# An antibody Fv against the helical face of a Veronia cytochrome C biogenesis protein

The surface covered by this antibody, on a cytochrome C biogenesis protein from Veronia, consisted of two helices and their neighbouring loops. Exposed leucines lay among acidic and basic side chains, and stretches of backbone were open to hydrogen bonding.

Target sequence: MAKNTLPSDSEKFAVVFTTYSDDAMGKLLIHTLLEEKWAACIQVYPVQSFYNWQGEIQSDDEKLVLIKTRRALFDGLCARILSLHSYEVPEIVMLPVMDGAADYLEWIKTNCRQA

Starting Fv: VH: QVQLVESGGGVVQPGRSLRLSCAASGFTISEYYMHWVRQTTGKGLEWVAIILREFDPAYYADSVKGRLTISRDNSKNTLYLQMNSLRVEDTALYYCARVKPGEDDVGDVYDIWGQGTMVTVSS VL: DIQMTQSPSTLSASVGDRVTITCRASQSISSQLAWYQQKPGKAPNLLIYKASTLHSGVPSRFSGSGSGTEFTLTISSLQPDDFATYYCQQIYRRATFGQGTRVEIK

Predicted structure:
Amino acid sequence: MAKNTLPSDSEKFAVVFTTYSDDAMGKLLIHTLLEEKWAACIQVYPVQSFYNWQGEIQSDDEKLVLIKTRRALFDGLCARILSLHSYEVPEIVMLPVMDGAADYLEWIKTNCRQA
Amino acid sequence: QVQLVESGGGVVQPGRSLRLSCAASGFTISEYYMHWVRQTTGKGLEWVAIILREFDPAYYADSVKGRLTISRDNSKNTLYLQMNSLRVEDTALYYCARVKPGEDDVGDVYDIWGQGTMVTVSS
Amino acid sequence: DIQMTQSPSTLSASVGDRVTITCRASQSISSQLAWYQQKPGKAPNLLIYKASTLHSGVPSRFSGSGSGTEFTLTISSLQPDDFATYYCQQIYRRATFGQGTRVEIK
């Protein structure tokens, strides 16, 4: 079998994480990203966040947002999230998708804008 | 040919309500994000309300949350701003604005504005 | 919020002059800046977005430059139609506007 051929950037995928606490801002963010086809799918999880702030451990209730998209779109997606997000320093991190079910990956490709 | 025309402004006392209208022509309002932006001498231009191409979500500046409601009637091709519990600091020229369709990693800029409608809140 | 500061607040100039207006951001906004023109009693008009991209139909005498925290709008040869107030807007974060620069007849 032909192996070790890496896909082009147009065929690579990612999951991008961000968080929010204000439901109105979160809904704006999610709908904007889907309507503009920065993402094929967005999943939202309620989470508790714990972090250090001014020498003390703080906690907040937030929503964790998982954005299924094409890796080539990250720079534009990140810029769009920044333009909408209410946090001064929002969490925006990309994890590469190393592999996935072929039909699902093709679905992501067809439901995202071109890079 | 593309035009936005605001109406419904006026002089009102604090605590009263007012509904602004923004009639669109030359394009279909439901195909664009729409904002309300206001202009004052003290603070200059600031956006106050956002609506996407479909209803929900709408989003509001902190200074107006809970008092202003953005909406539209697609059958009339018209955007609205319902303004309740008006305060003196809400005195401004109110514009409706069409968001330019994004091409790349551009945030929201406004390619079409109305002429504005003046809202004056005073005793 | 990102504060946008324009200078000068008012500028007097004659037809044919080269006019430069500056806009300074309180933190880096990359190239995420737009310029608008507003004449008295009229709607604002988009001139430039992404710091240097001319909007459709804008005369080529208008140009924008800059990135990071400092941006300029230049009118290479001022025309009678260009006496107006000019606003910058950052769109890197939730949008904020400069206070405006009024260009007046000398």

All structures and binding outcomes described here came from computational prediction, not experiment. Numbering is sequential along each chain and follows no antibody scheme. Antibody residues are marked heavy or light.

At the start, CDR-H2 lay along the target helix bearing L28 and H31, CDR-H1 reached target E36, and CDR-H3 met target R80. CDR-L3 covered the target from L82 to E88. Each mutant was compared with the working design, the best sequence up to that point.

## Heavy D104M

Heavy D104M left computed binding about level and was not kept. The CDR-H3 aspartate had only grazed target W38 and R113, whereas methionine rested against target E36 and W38. The added packing brought no evident benefit.

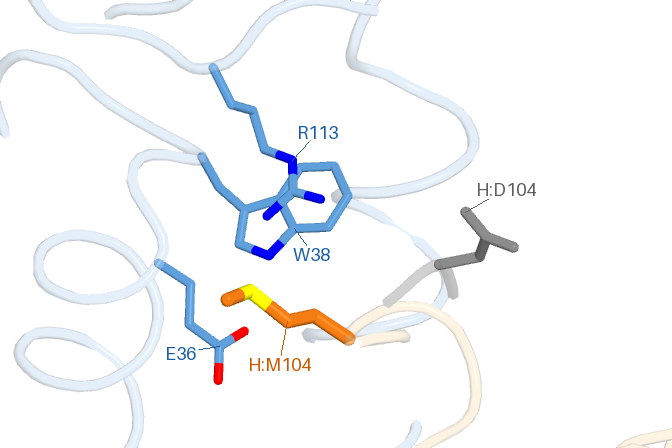
Heavy D104M near target E36, W38 and R113, with the old binder laid onto the new pose (old side chain gray, new orange, target blue). The close-ups each come from a single predicted structure, whose polar contacts are dashed; a bond that most other predictions lack is treated as absent in the text.

## Heavy Y33H/E103Q/D108E

With heavy Y33H/E103Q/D108E, computed binding went down sharply. Heavy Y33 had hydrogen-bonded to target E36, heavy D108 had formed a salt bridge with target R80, and heavy E103 had brushed target R113. The mutant could not be placed reliably. A smaller ring or longer acid may have disturbed the polar pairings, but the effects were inseparable.

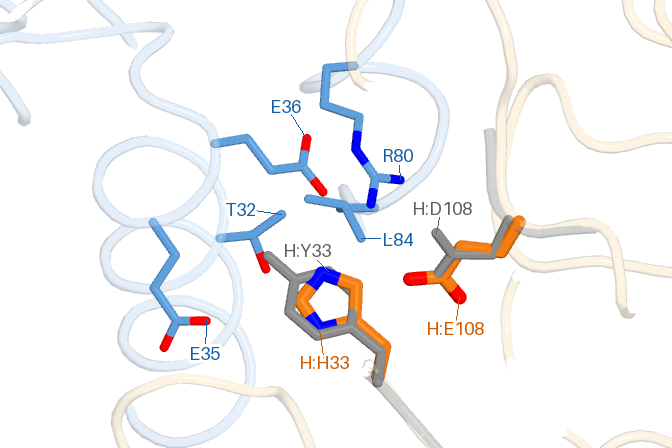
Heavy Y33H/D108E laid onto the earlier pose, near target E35, E36 and R80.

## Heavy G102V and light Y92F/R93F

Combining heavy G102V with light Y92F/R93F sent computed binding far down and left the pose uncertain. Light Y92 and R93 had both leaned on target L82, and the arginine had hydrogen-bonded to the backbone of target Y87 and E88. Heavy G102 had no stable contact. A phenylalanine side chain cannot donate such bonds, which offered one possible explanation.

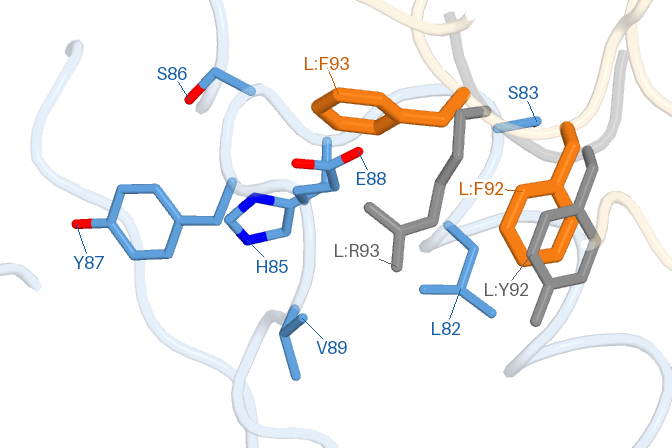
Light Y92F/R93F beside target L82, S83, Y87 and E88.

## Heavy Y59N

Heavy Y59N alone brought computed binding down steeply. This CDR-H2 tyrosine had covered target A24, M25 and L28, and no dependable complex emerged without it. Asparagine was probably too small and polar for that hydrophobic patch.

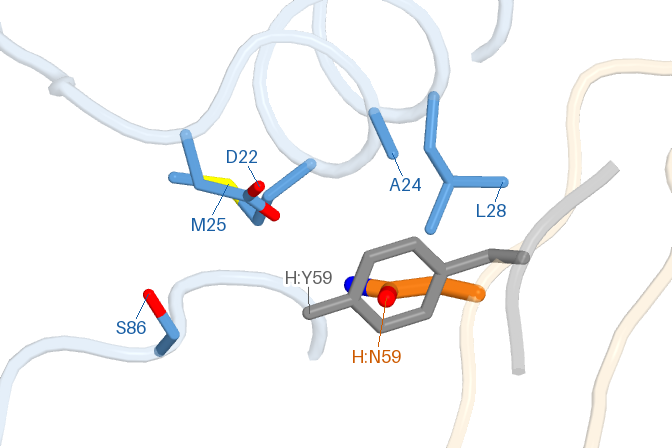
Heavy Y59N facing target A24, M25 and L28.

## Heavy G107R

Under heavy G107R, computed binding went far down. The CDR-H3 glycine had sat just within reach of target R80 and S83. The mutant had no trustworthy pose, but a bulky cation there could have crowded the loop or repelled target R80.

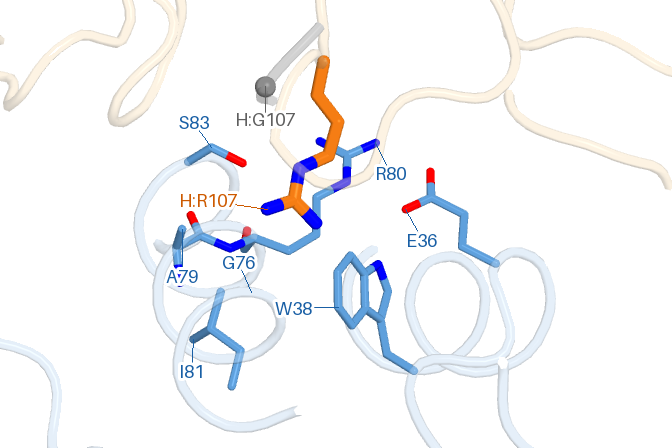
Heavy G107R laid onto the earlier pose, near target A79, R80 and S83.

## Heavy Y59N/D108E and light Y92D

Heavy Y59N/D108E with light Y92D drove computed binding down heavily, and the complex was poorly defined. The original residues had engaged the target's L28 patch, R80 and L82/S83, respectively. Since heavy Y59N was damaging by itself, this mutant said little about the other substitutions.

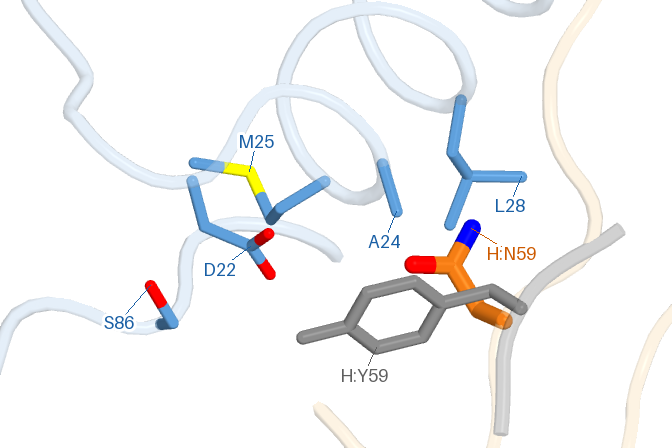
Heavy Y59N laid onto the earlier pose, beside target A24, M25 and L28.

## Heavy Y33L

The CDR-H1 substitution heavy Y33L took computed binding a long way down. Tyrosine had both pressed against target E36 and hydrogen-bonded to it, while the leucine mutant found no convincing placement. This acidic site apparently suited a long aromatic side chain tipped with a hydroxyl, which the earlier histidine had also lacked.

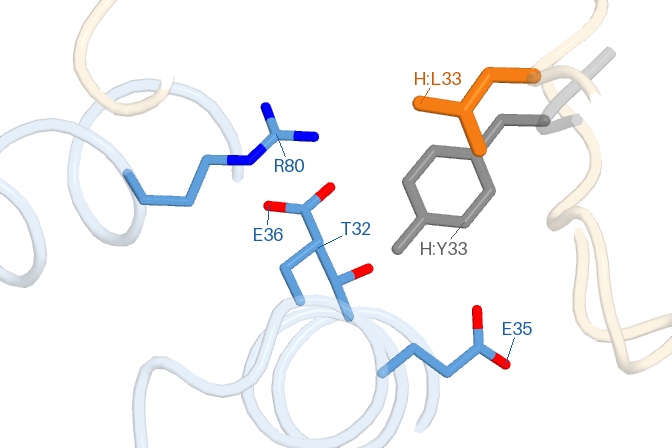
Heavy Y33L near target T32, E35, E36 and R80.

## Heavy P57V

With heavy P57V, computed binding went up, and the mutant became the working design. Valine lay against target K27 and H31 just as proline had, so the local contacts did not explain the gain. Removing proline's constraint may have let CDR-H2 settle differently. Elsewhere, heavy L52 reached target T32, heavy E54 came close to the like-charged target E35, and light R94 drew away from target H85 and S86.

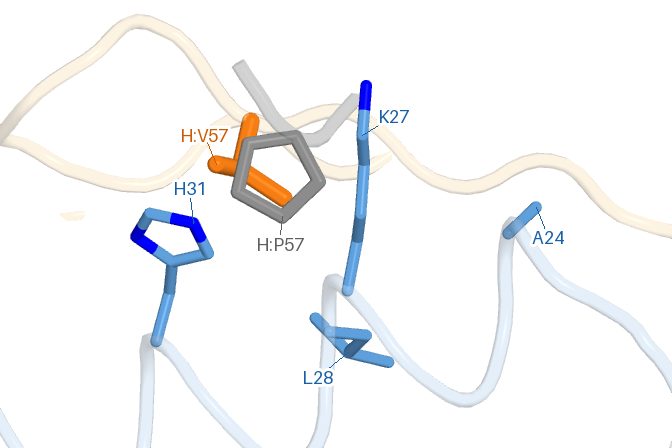
Heavy P57V beside target K27, L28 and H31.

## Heavy E54S/D105L/V106T

Heavy E54S/D105L/V106T moved computed binding up, and all three substitutions were carried forward. Heavy S54 hydrogen-bonded to target E35, where glutamate had set acid beside acid. In CDR-H3, heavy L105 gave up the aspartate's contacts with target W38 and G76. Heavy T106 took them over, adding target A79 and a backbone hydrogen bond to target S83, whereas valine had merely skimmed target R80. Either charge relief or a better-seated loop could have contributed.

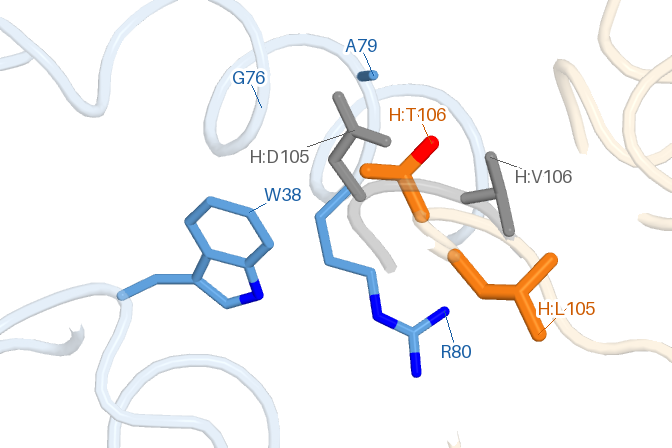
Heavy D105L/V106T near target W38, G76, A79 and R80.

## Heavy G102D

Heavy G102D made no appreciable difference to computed binding and was set aside. Neither residue held a lasting contact with the target. Heavy Y33 lost touch with target T32, and heavy R53 lost its bond to the backbone of target E35, at no apparent cost.

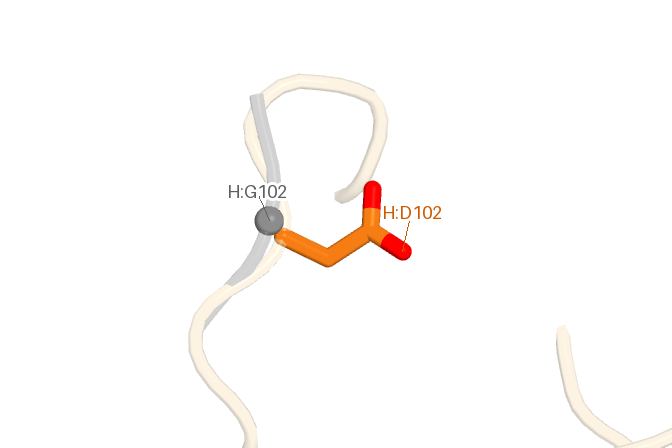
Heavy G102D, with no target residue near enough to draw.

## Heavy A58Y/E103P and light R94K

After heavy A58Y/E103P and light R94K, computed binding held roughly steady, so the working design stood. Heavy Y58, like alanine, scarcely reached target A24. Heavy P103 preserved a backbone hydrogen bond to target R113, and light K94 kept the bond to the backbone of target L84 while adding some packing. The main interactions at these sites had survived.

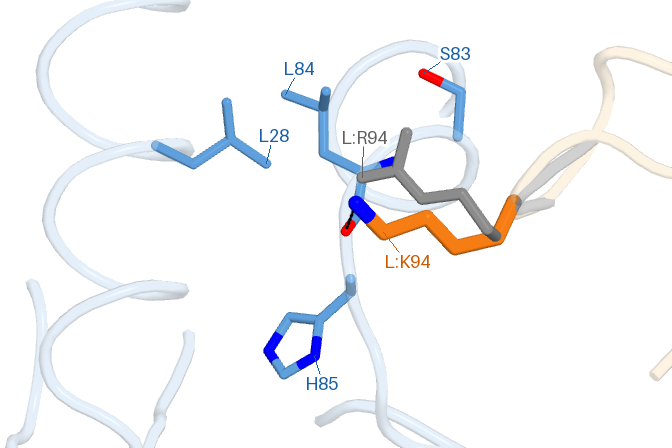
Light R94K beside target S83, L84 and H85.

## Heavy T106N/D108Y and light R94N

Heavy T106N/D108Y with light R94N pushed computed binding far down. Heavy N106 lost target W38 and G76, although it gained a backbone hydrogen bond to target R80. Heavy Y108 exchanged the salt bridge to target R80 for contact with target L84, and light N94 no longer bonded to that leucine's backbone. The new contacts apparently failed to repay the combined losses.

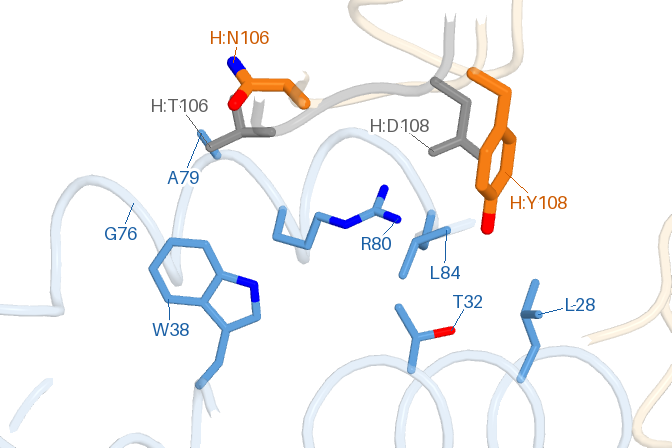
Heavy T106N/D108Y among target W38, G76, A79, R80 and L84.

## Heavy E31D

With heavy E31D, computed binding was essentially unchanged, and the substitution was not adopted. Neither acid engaged the target steadily, so side-chain length probably mattered little at this CDR-H1 position.

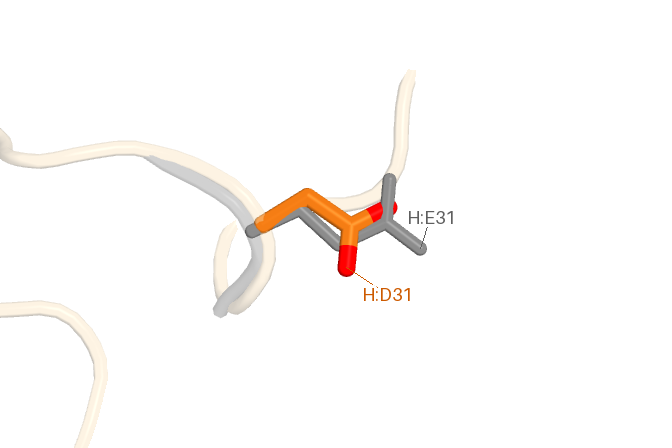
Heavy E31D, with no target residue within drawing range.

## Heavy Y59I/D108Y and light I91L

For heavy Y59I/D108Y with light I91L, computed binding went down by a wide margin. Heavy I59 retained target L28 but missed A24 and M25, suggesting that hydrophobicity could not replace the ring's reach. Heavy Y108 again traded target R80 for L84, and the salt bridge from heavy K65 to target D22 disappeared. Light L91 remained at the fringe of target S83. No single cause could be assigned.

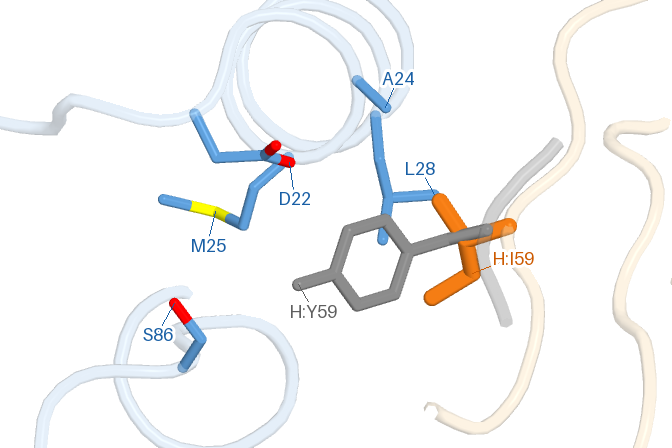
Heavy Y59I facing target D22, A24, M25 and L28.

## Heavy F55G/A58Y/E103P

Heavy F55G/A58Y/E103P sent computed binding up and entered the working design. Heavy G55 surrendered the phenylalanine's contact with target H31, while heavy V57 gained target L28. Heavy Y58 still only grazed target A24, and heavy P103 kept the backbone bond to target R113. Heavy Y33 lost some packing, and heavy R53 lost its bond to the target backbone.

These contacts did not readily explain the gain. Glycine may have relaxed CDR-H2, since the other two substitutions had appeared in a neutral mutant. That mutant also carried light R94K, however, so the comparison was inconclusive.

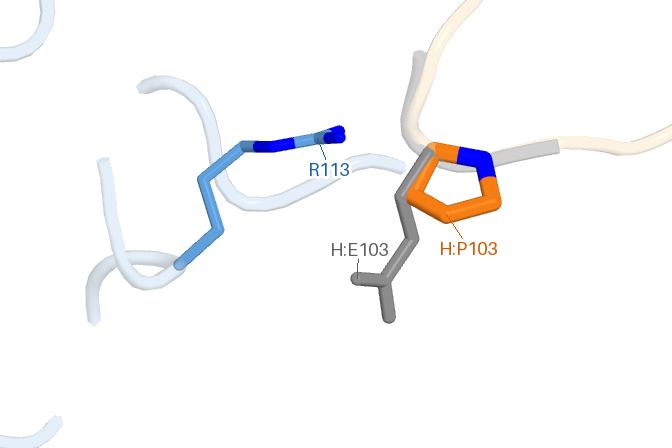
Heavy E103P beside target R113.

## Heavy T106I/G107S and light R93E

With heavy T106I/G107S and light R93E, computed binding went down, and the working design was retained. Heavy I106 rested on target A79 and R80, losing W38 and G76, and its backbone bond shifted from target S83 to R80. Heavy S107 stayed as peripheral as glycine. Light E93 lost the arginine's bonds to the backbone of target L82, Y87 and E88. A carboxylate cannot donate to backbone carbonyls, which plausibly accounted for part of the decline.

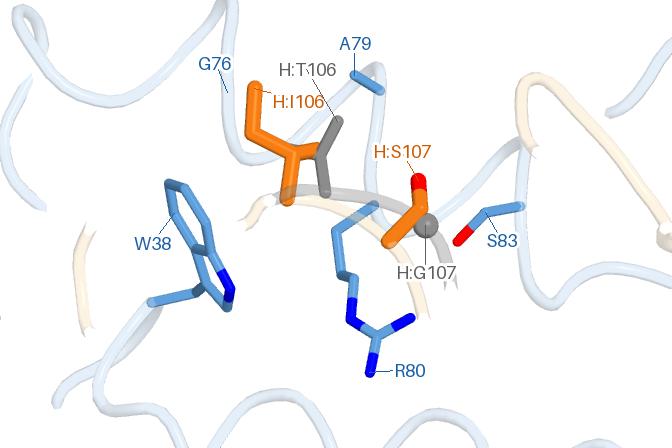
Heavy T106I/G107S near target W38, G76, A79, R80 and S83.

## The resulting design

The best design carried heavy E54S/F55G/P57V/A58Y/E103P/D105L/V106T and an unchanged light chain. Its computed binding was far above that of the starting Fv, and its interface was predicted with confidence.

Final Fv: VH: QVQLVESGGGVVQPGRSLRLSCAASGFTISEYYMHWVRQTTGKGLEWVAIILRSGDVYYYADSVKGRLTISRDNSKNTLYLQMNSLRVEDTALYYCARVKPGPDLTGDVYDIWGQGTMVTVSS VL: DIQMTQSPSTLSASVGDRVTITCRASQSISSQLAWYQQKPGKAPNLLIYKASTLHSGVPSRFSGSGSGTEFTLTISSLQPDDFATYYCQQIYRRATFGQGTRVEIK

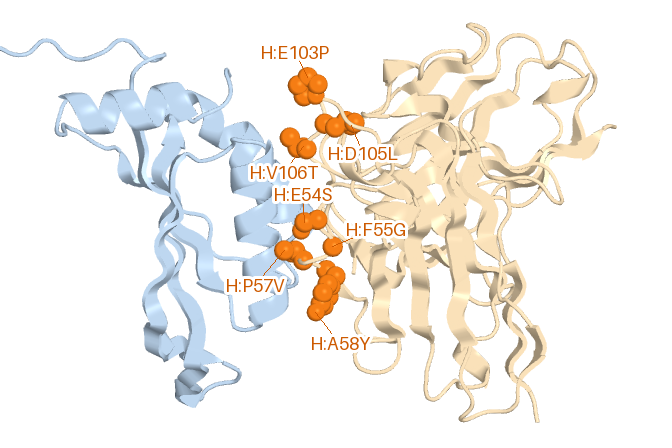
The whole final complex, with the target pale blue, the binder pale orange and side chains that differ from the start as orange spheres.

## What the target asked of a binder

The predictions favored broad hydrophobic cover around target L28, supplied by heavy I50, L52, V57 and Y59. Nearby target acids took donors or cations: heavy Y33 at E35 and E36, heavy R53 at E35, and heavy Y59 and K65 at D22. Single substitutions gave the clearest support for the tyrosines at heavy 33 and 59, and for valine over proline at heavy 57.

Around the other helix, the favored design paired heavy D108 with target R80 and set heavy T106 against target W38, G76 and A79. Light Y92 and R93 covered target L82 and hydrogen-bonded to the exposed backbone. These preferences were less certain because they came from combined substitutions, as did the case for a small neutral residue at heavy 54.

The predictions argued against shrinking either key heavy tyrosine or placing arginine at heavy 107. More tentatively, they disfavored replacing the aspartate at heavy 108, removing the donors of light R93, or leaving an acid beside target E35.